Researcher: The target is a globin domain-containing protein from Rhodocyclales: MKAEQIRLIRANWEEIHPNARLAGRLFYTKLFLIEPSLSAHFRHNAEEQTQRLMRALGIAVYGLGQPRVLAPLLHNLAEHHAMAGVKGSHYDAVGKALLWTLKIVLGEKFTEEAAHAWEHLYAGITRTLRDATRDEAAGAVALRAAA

The starting design is a 75-residue minibinder: SVPMTPEDRAVGGPILREMEATARELKAAVLAGDSDKRVRSIFLRARKILEDNAHRPGLVDQLIKRIFRVLSSEN

Backbone model:
């Protein structure tokens, strides 16, 4: 990612962060409209899942331009999502809900350039999470079969 | 969760009712597919309620729980 994209994402995050709980709840309302099947993953752990989402976004934002910091944090996040059973197709719905939420929360500050920067960030996170999700799911199946 | 103080309880009823109404309006606008401008205007009202009461963390916790309850309900 370019330095200007990193700067835009960080500026956007600083505006979102103080109201992350409200923004996160708006996100989940939109997510369940787009992809109702995810409501089963959310119903009993909604506040915890919101906090994990906001933590993951903060990790990604603060780790931009620092791959030695970012890579281990993304690996740990990917492991947690694989354990929760999130599927690759769900990441498309999550991305749509995320970008829509950013637009609502930031208004005119969510420029086309900012949207492009967030799309690039999310695509990189999603690639890592999808690869780890596949690996963890295969391991979990093997473990159940061995038991 | 942060407990409400006696002062929070004294002022909180009308504030909680206003947040619940705002959260119901926000949910309805999202589900109806209303414009982003309308959804944002309602979101900003909810945000203002939280910001105006930031010095009352117990009340803020209850305001957030009310938003979650409304936005998660099927009604």
């Amino acid at each position: 990612m370019k330095a200007e994209q990193i700067r835009l994402i960080r500026a956007n995050w600083e505006e979102i962060h103080p109201n992350a709980r409200l923004a996160g709840r708006l996100f989940y309302t939109k997510l369940f409209l787009i992809e109702p099947s995810l409501s089963a993953h959310f119903r009993h752990n909604a506040e915890e899942q919101t906090q994990r989402l906001m933590r993951a976004l903060g990790i990604a934002v603060y780790g931009l331009g620092q791959p030695r910091v970012l890579a281990p944090l993304l690996h740990n996040l990917a492991e947690h999502h694989a354990m929760a059973g999130v599927k690759g197709s769900h990441y498309d719905a999550v991305g749509k809900a995320l970008l829509w939420t950013l637009k609502i929360v930031l208004g005119e500050k969510f420029t086309e350039e900012a949207a492009h920067a967030w799309e690039h960030l999310y695509a990189g996170i999603t690639r890592t999470l999808r690869d780890a999700t596949r690996d963890e799911a295969a391991g979990a199946v093997a473990l159940r079969a061995a038991a | 969760s942060v407990p409400m103080t006696p002062e929070d309880r004294a002022v909180g009823g009308p504030i909680l009712r206003e947040m619940e109404a705002t959260a119901r309006e926000l949910k309805a606008a999202v589900l109806a597919g209303d414009s982003d401008k309308r959804v944002r205007s309602i979101f900003l009202r909810a945000r203002k309620i939280l910001e105006d009461n930031a010095h009352r963390p117990g009340l803020v916790d209850q305001l957030i729980k009310r938003i979650f309850r409304v936005l998660s309900s099927e009604n």

Where do they meet?

Modeller: Three binder helices cover a mostly helical site. There the target presents hydrophobic Leu22, Leu26, Trp100, Ile104 and Val105, alongside polar Asn19, Arg21, Arg25 and Lys103. Every structure and binding effect here is computed, not measured.

Researcher: I only have budget for candidates that improve binding. Does the binder edit A46G qualify?

Modeller: It doesn't; predicted binding goes down. Ala46, in binder helix 2, rests against target Leu22, which glycine hardly reaches. Removing the methyl group probably costs both packing and helix stability. Alanine stays.

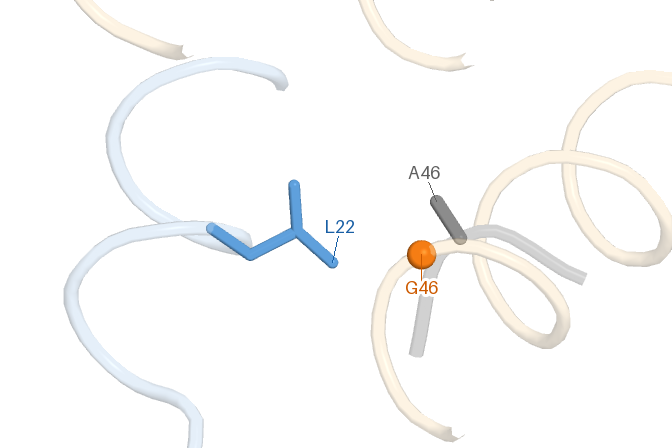
A46G beside target Leu22, with the old side chain gray, the new orange and the target blue. In every panel, a dashed line is a polar contact in that particular model; the description keeps to bonds found in a majority of the models.

Researcher: Does F43Y gain or lose affinity relative to the starting design?

Modeller: It gains predicted affinity and becomes the best design so far. In helix 2, Phe43 contacts target Leu22, Leu26, Ile104 and Val105. Tyrosine keeps all but Leu26, so an aromatic ring still covers this hydrophobic patch. No new hydrogen bond appears, and the contacts don't explain the gain.

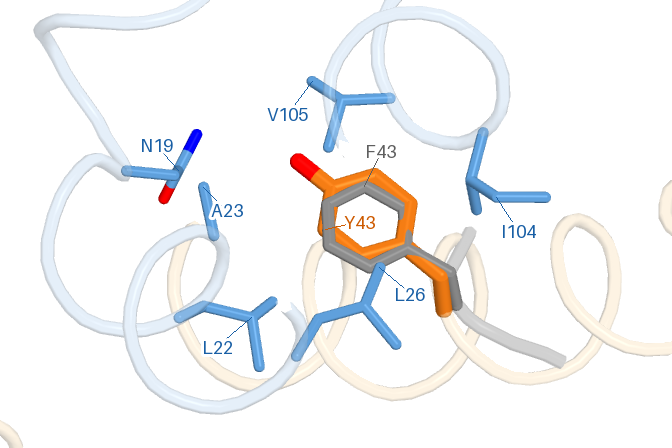
F43Y among target Asn19, Leu22, Leu26, Ile104 and Val105.

Researcher: Is R47H better, worse or the same as the best design so far?

Modeller: Far worse in the prediction, so arginine stays. Arg47, in helix 2, lies against target Asn19; histidine keeps that contact and adds a hydrogen bond. Elsewhere, binder Val30, Glu51 and Phe68 lose contacts with target Lys30, Asn19 and Arg21, respectively. That suggests a wider disturbance, without clearly explaining so large a drop.

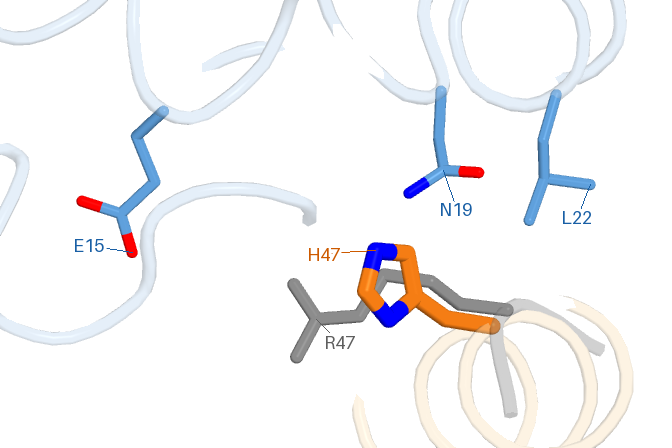
R47H with target Glu15, Asn19 and Leu22.

Researcher: Does the binder attach better after L31R?

Modeller: No, it is modelled to attach about as before. Leu31, in helix 1, meets target Leu33, while arginine only grazes it. Binder Phe68 also leaves target Arg21. Neither contact seems decisive, and leucine stays.

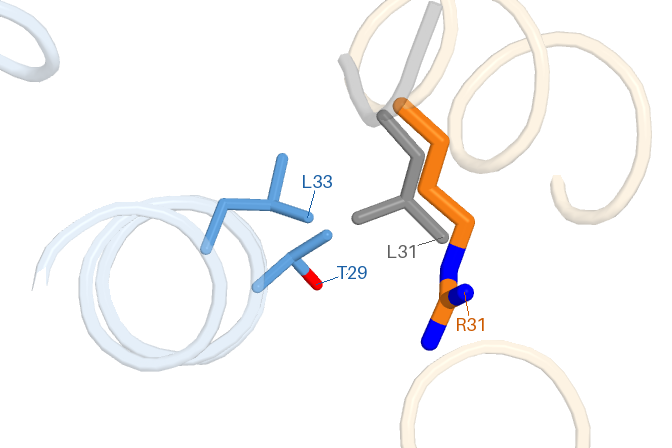
L31R with target Thr29 and Leu33.

Researcher: Does A23D earn a place in my budget?

Modeller: It does; predicted binding goes up. Ala23, in helix 1, has a backbone hydrogen bond to target Arg25. Aspartate instead lies against that arginine and forms a salt bridge, a plausible source of the gain. Binder Ser72 also gains a hydrogen bond to the backbone of target Arg43. Against that, binder Lys27 nears the like-charged Arg25, and binder Ile67 and Phe68 leave target Leu22 and Arg21. The best design so far now carries F43Y and A23D.

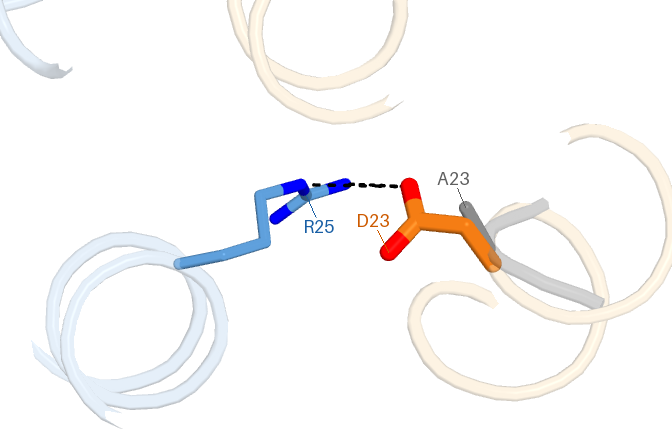
A23D beside target Arg25.

Researcher: Does R40N gain or lose affinity against that design?

Modeller: It loses a great deal of predicted affinity and is dropped. Arg40, in helix 2, hydrogen-bonds to the backbone of target Ile104 and Val105 and contacts Ile104 and Gly107. The shorter asparagine keeps only the Ile104 bond, and binder Asp23 loses its salt bridge. Arginine's reach and multiple donors probably suit the carbonyls at this target helix's end.

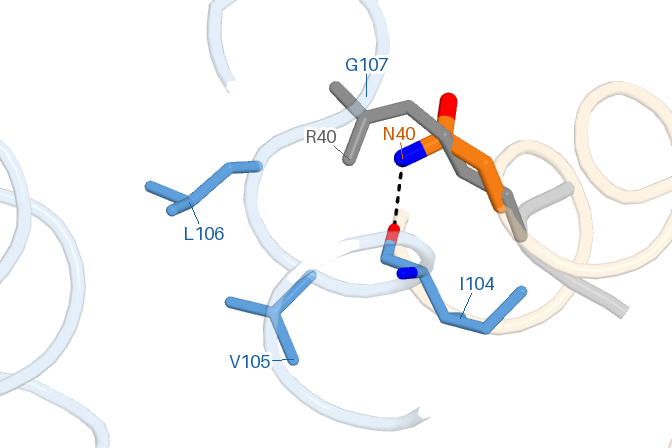
R40N with target Ile104, Val105, Leu106 and Gly107.

Researcher: Is the F68Y candidate better, worse or the same?

Modeller: About the same, as computed. Phe68, in helix 3, contacts target Arg25, Ala46, Glu47 and Thr50. Tyrosine adds hydrogen bonds to target Thr50 and the backbone of Arg21 and Arg25. These may only repay the cost of taking polar groups out of water. Phenylalanine stays.

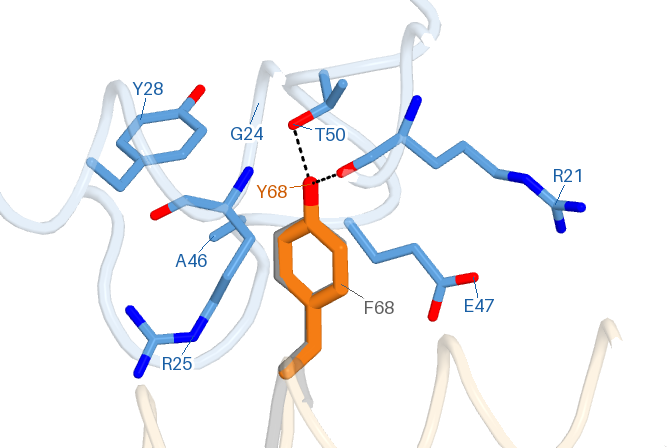
F68Y among target Arg21, Arg25, Ala46, Glu47 and Thr50.

Researcher: Does E74Q make the binder attach better?

Modeller: No, predicted attachment is about as before. Glu74 sits in a binder loop without lasting target contact, and glutamine merely brushes target Arg43, so the charge probably matters little. Glutamate stays.

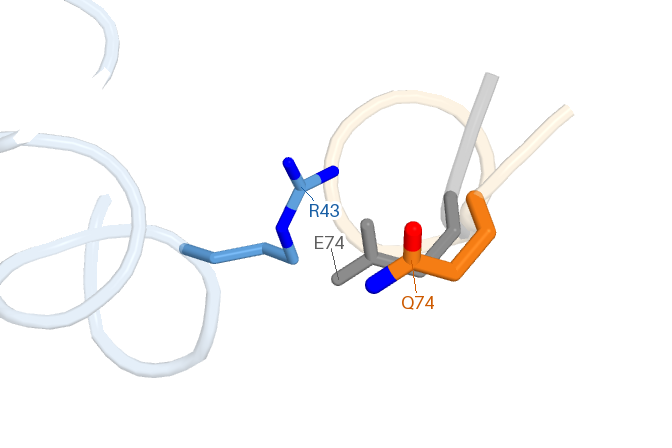
E74Q beside target Arg43.

Researcher: Does L31I qualify for the budget?

Modeller: It doesn't; predicted binding is flat. Isoleucine branches closer to the backbone and scarcely reaches target Leu33. As with arginine, loosening leucine's contact seems to cost little.

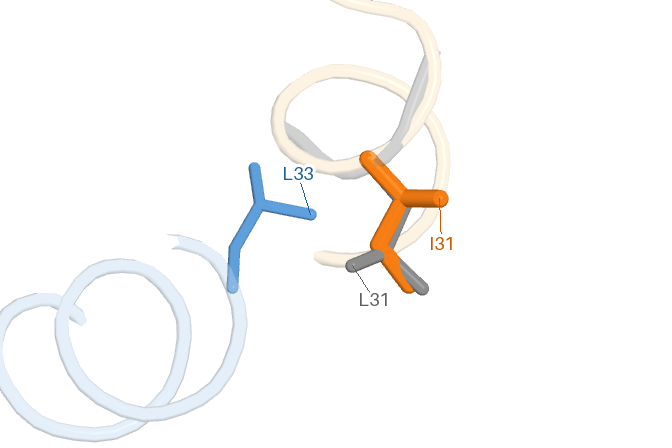
L31I beside target Leu33.

Researcher: Does E51Q gain or lose affinity?

Modeller: Neither, by prediction. Glu51, in helix 2, hydrogen-bonds to target Asn19, whereas glutamine makes only faint contact. The bond appears dispensable, perhaps because water can replace it. Glutamate stays.

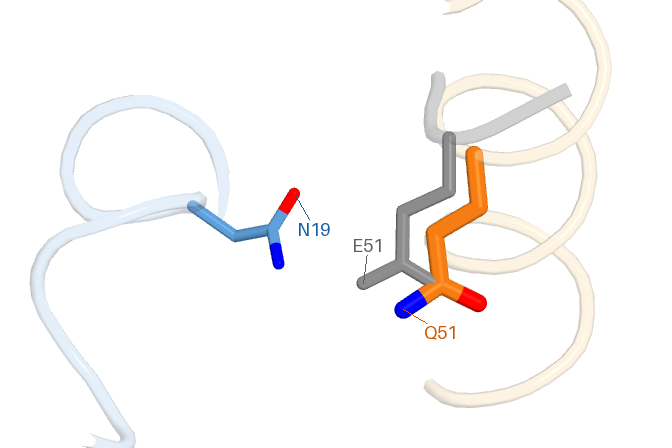
E51Q beside target Asn19.

Researcher: How does K65R compare with the best design so far?

Modeller: Its computed binding is about the same, so lysine stays. In helix 3, both positive side chains only skim target Glu47, and neither forms a salt bridge.

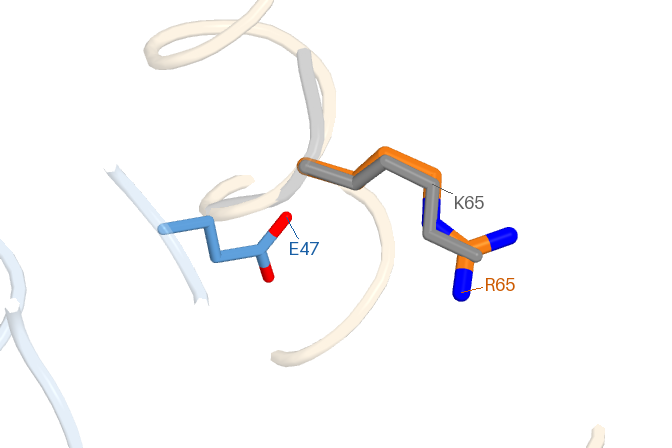
K65R beside target Glu47.

Researcher: Does the binder hold on better with L31M?

Modeller: No, it is expected to hold about as before. Methionine preserves leucine's hydrophobic contact with target Leu33. Binder Leu71 gains a backbone hydrogen bond to target Arg43, while binder Lys27 trades one like-charged neighbour, target Arg25, for Arg43. Position 31 seems tolerant, and leucine stays.

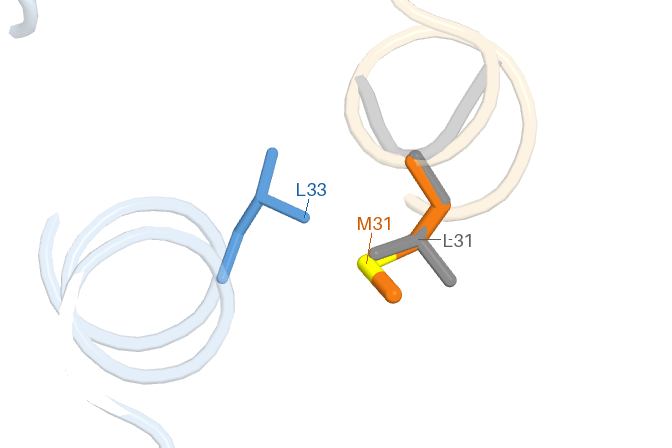
L31M beside target Leu33.

Researcher: Is the L50I candidate worth funding?

Modeller: It isn't; modelled binding is flat. Leu50, in helix 2, sits against target Leu22, as does isoleucine. The two equally sized hydrophobic side chains apparently do the same job.

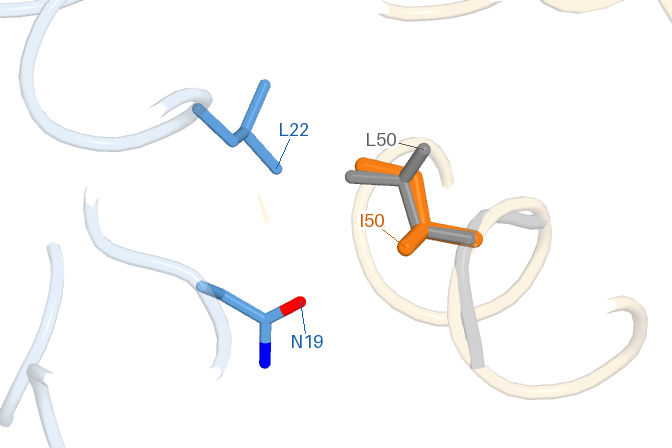
L50I with target Asn19 and Leu22.

Researcher: Does affinity rise or fall with R40F?

Modeller: Predicted affinity falls, so arginine stays. The ring rests against target Val105 and Gly107 but cannot make arginine's hydrogen bonds to the target backbone. Binder Asp36 also loses its hydrogen bond to target Trp100. Together with R40N, this suggests that neither bulk nor a short donor suffices.

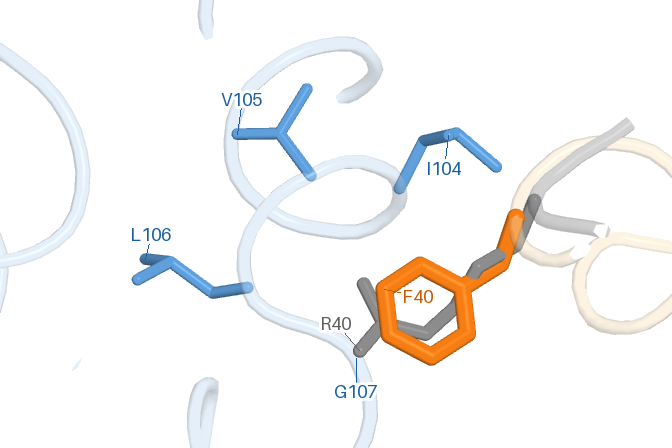
R40F with target Ile104, Val105, Leu106 and Gly107.

Researcher: Is D61L better, worse or the same?

Modeller: About the same in the prediction. Asp61, in helix 3, forms a salt bridge with target Arg21, which leucine hardly contacts. Binder Ile67 regains packing against target Leu22, so the bridge may be either minor or compensated for. Aspartate stays.

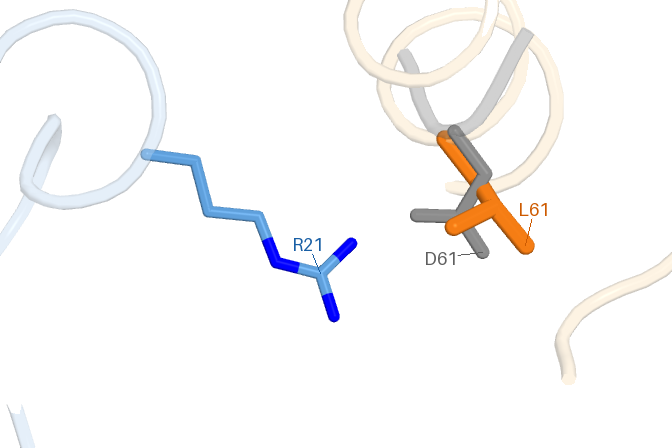
D61L beside target Arg21.

Researcher: Does the binder attach better after D23G?

Modeller: No, it is predicted to attach less well. Glycine loses aspartate's packing and salt bridge with target Arg25. Binder Ile67 also lets go of that arginine, though it regains target Leu22. With alanine also behind aspartate, the charge pairing likely matters, and glycine may additionally loosen helix 1. Aspartate stays.

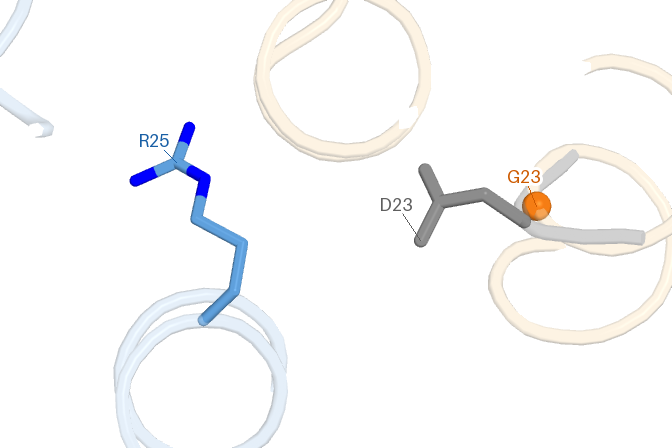
D23G beside target Arg25.

Researcher: Which design is best overall?

Modeller: The one carrying F43Y and A23D. It is predicted to bind far better than the start, with a confidently modelled interface: SVPMTPEDRAVGGPILREMEATDRELKAAVLAGDSDKRVRSIYLRARKILEDNAHRPGLVDQLIKRIFRVLSSEN

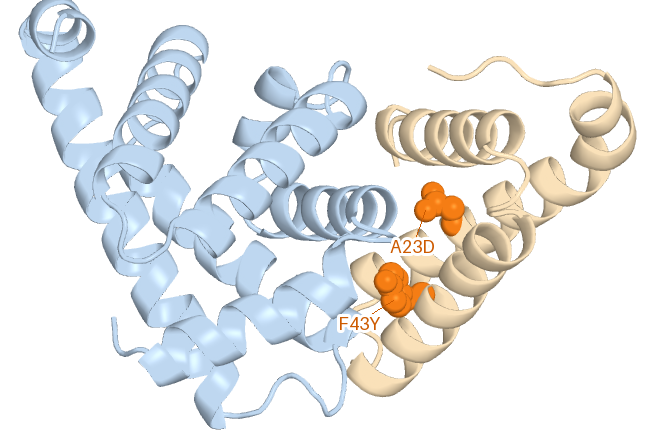
The final complex, target pale blue and binder pale orange, with the A23D and F43Y side chains as orange spheres.

Researcher: What does this target want from a binder?

Modeller: The predictions favor aspartate at binder position 23, facing target Arg25. Along helix 2, they favor arginine at 40 to reach the target backbone, tyrosine over phenylalanine at 43 on the hydrophobic patch, alanine over glycine at 46, and arginine over histidine at 47. Binder Leu26, Val30, Asp36 and Val39 also line the interface, but no edit tests them.

Positions 31, 50, 51, 61, 65, 68 and 74 tolerate the edits tried without improving, and extra hydrogen bonds alone promise no gain. The predictions argue against glycine at 23 or 46, histidine at 47, and swapping Arg40 for a short amide or a nonpolar ring.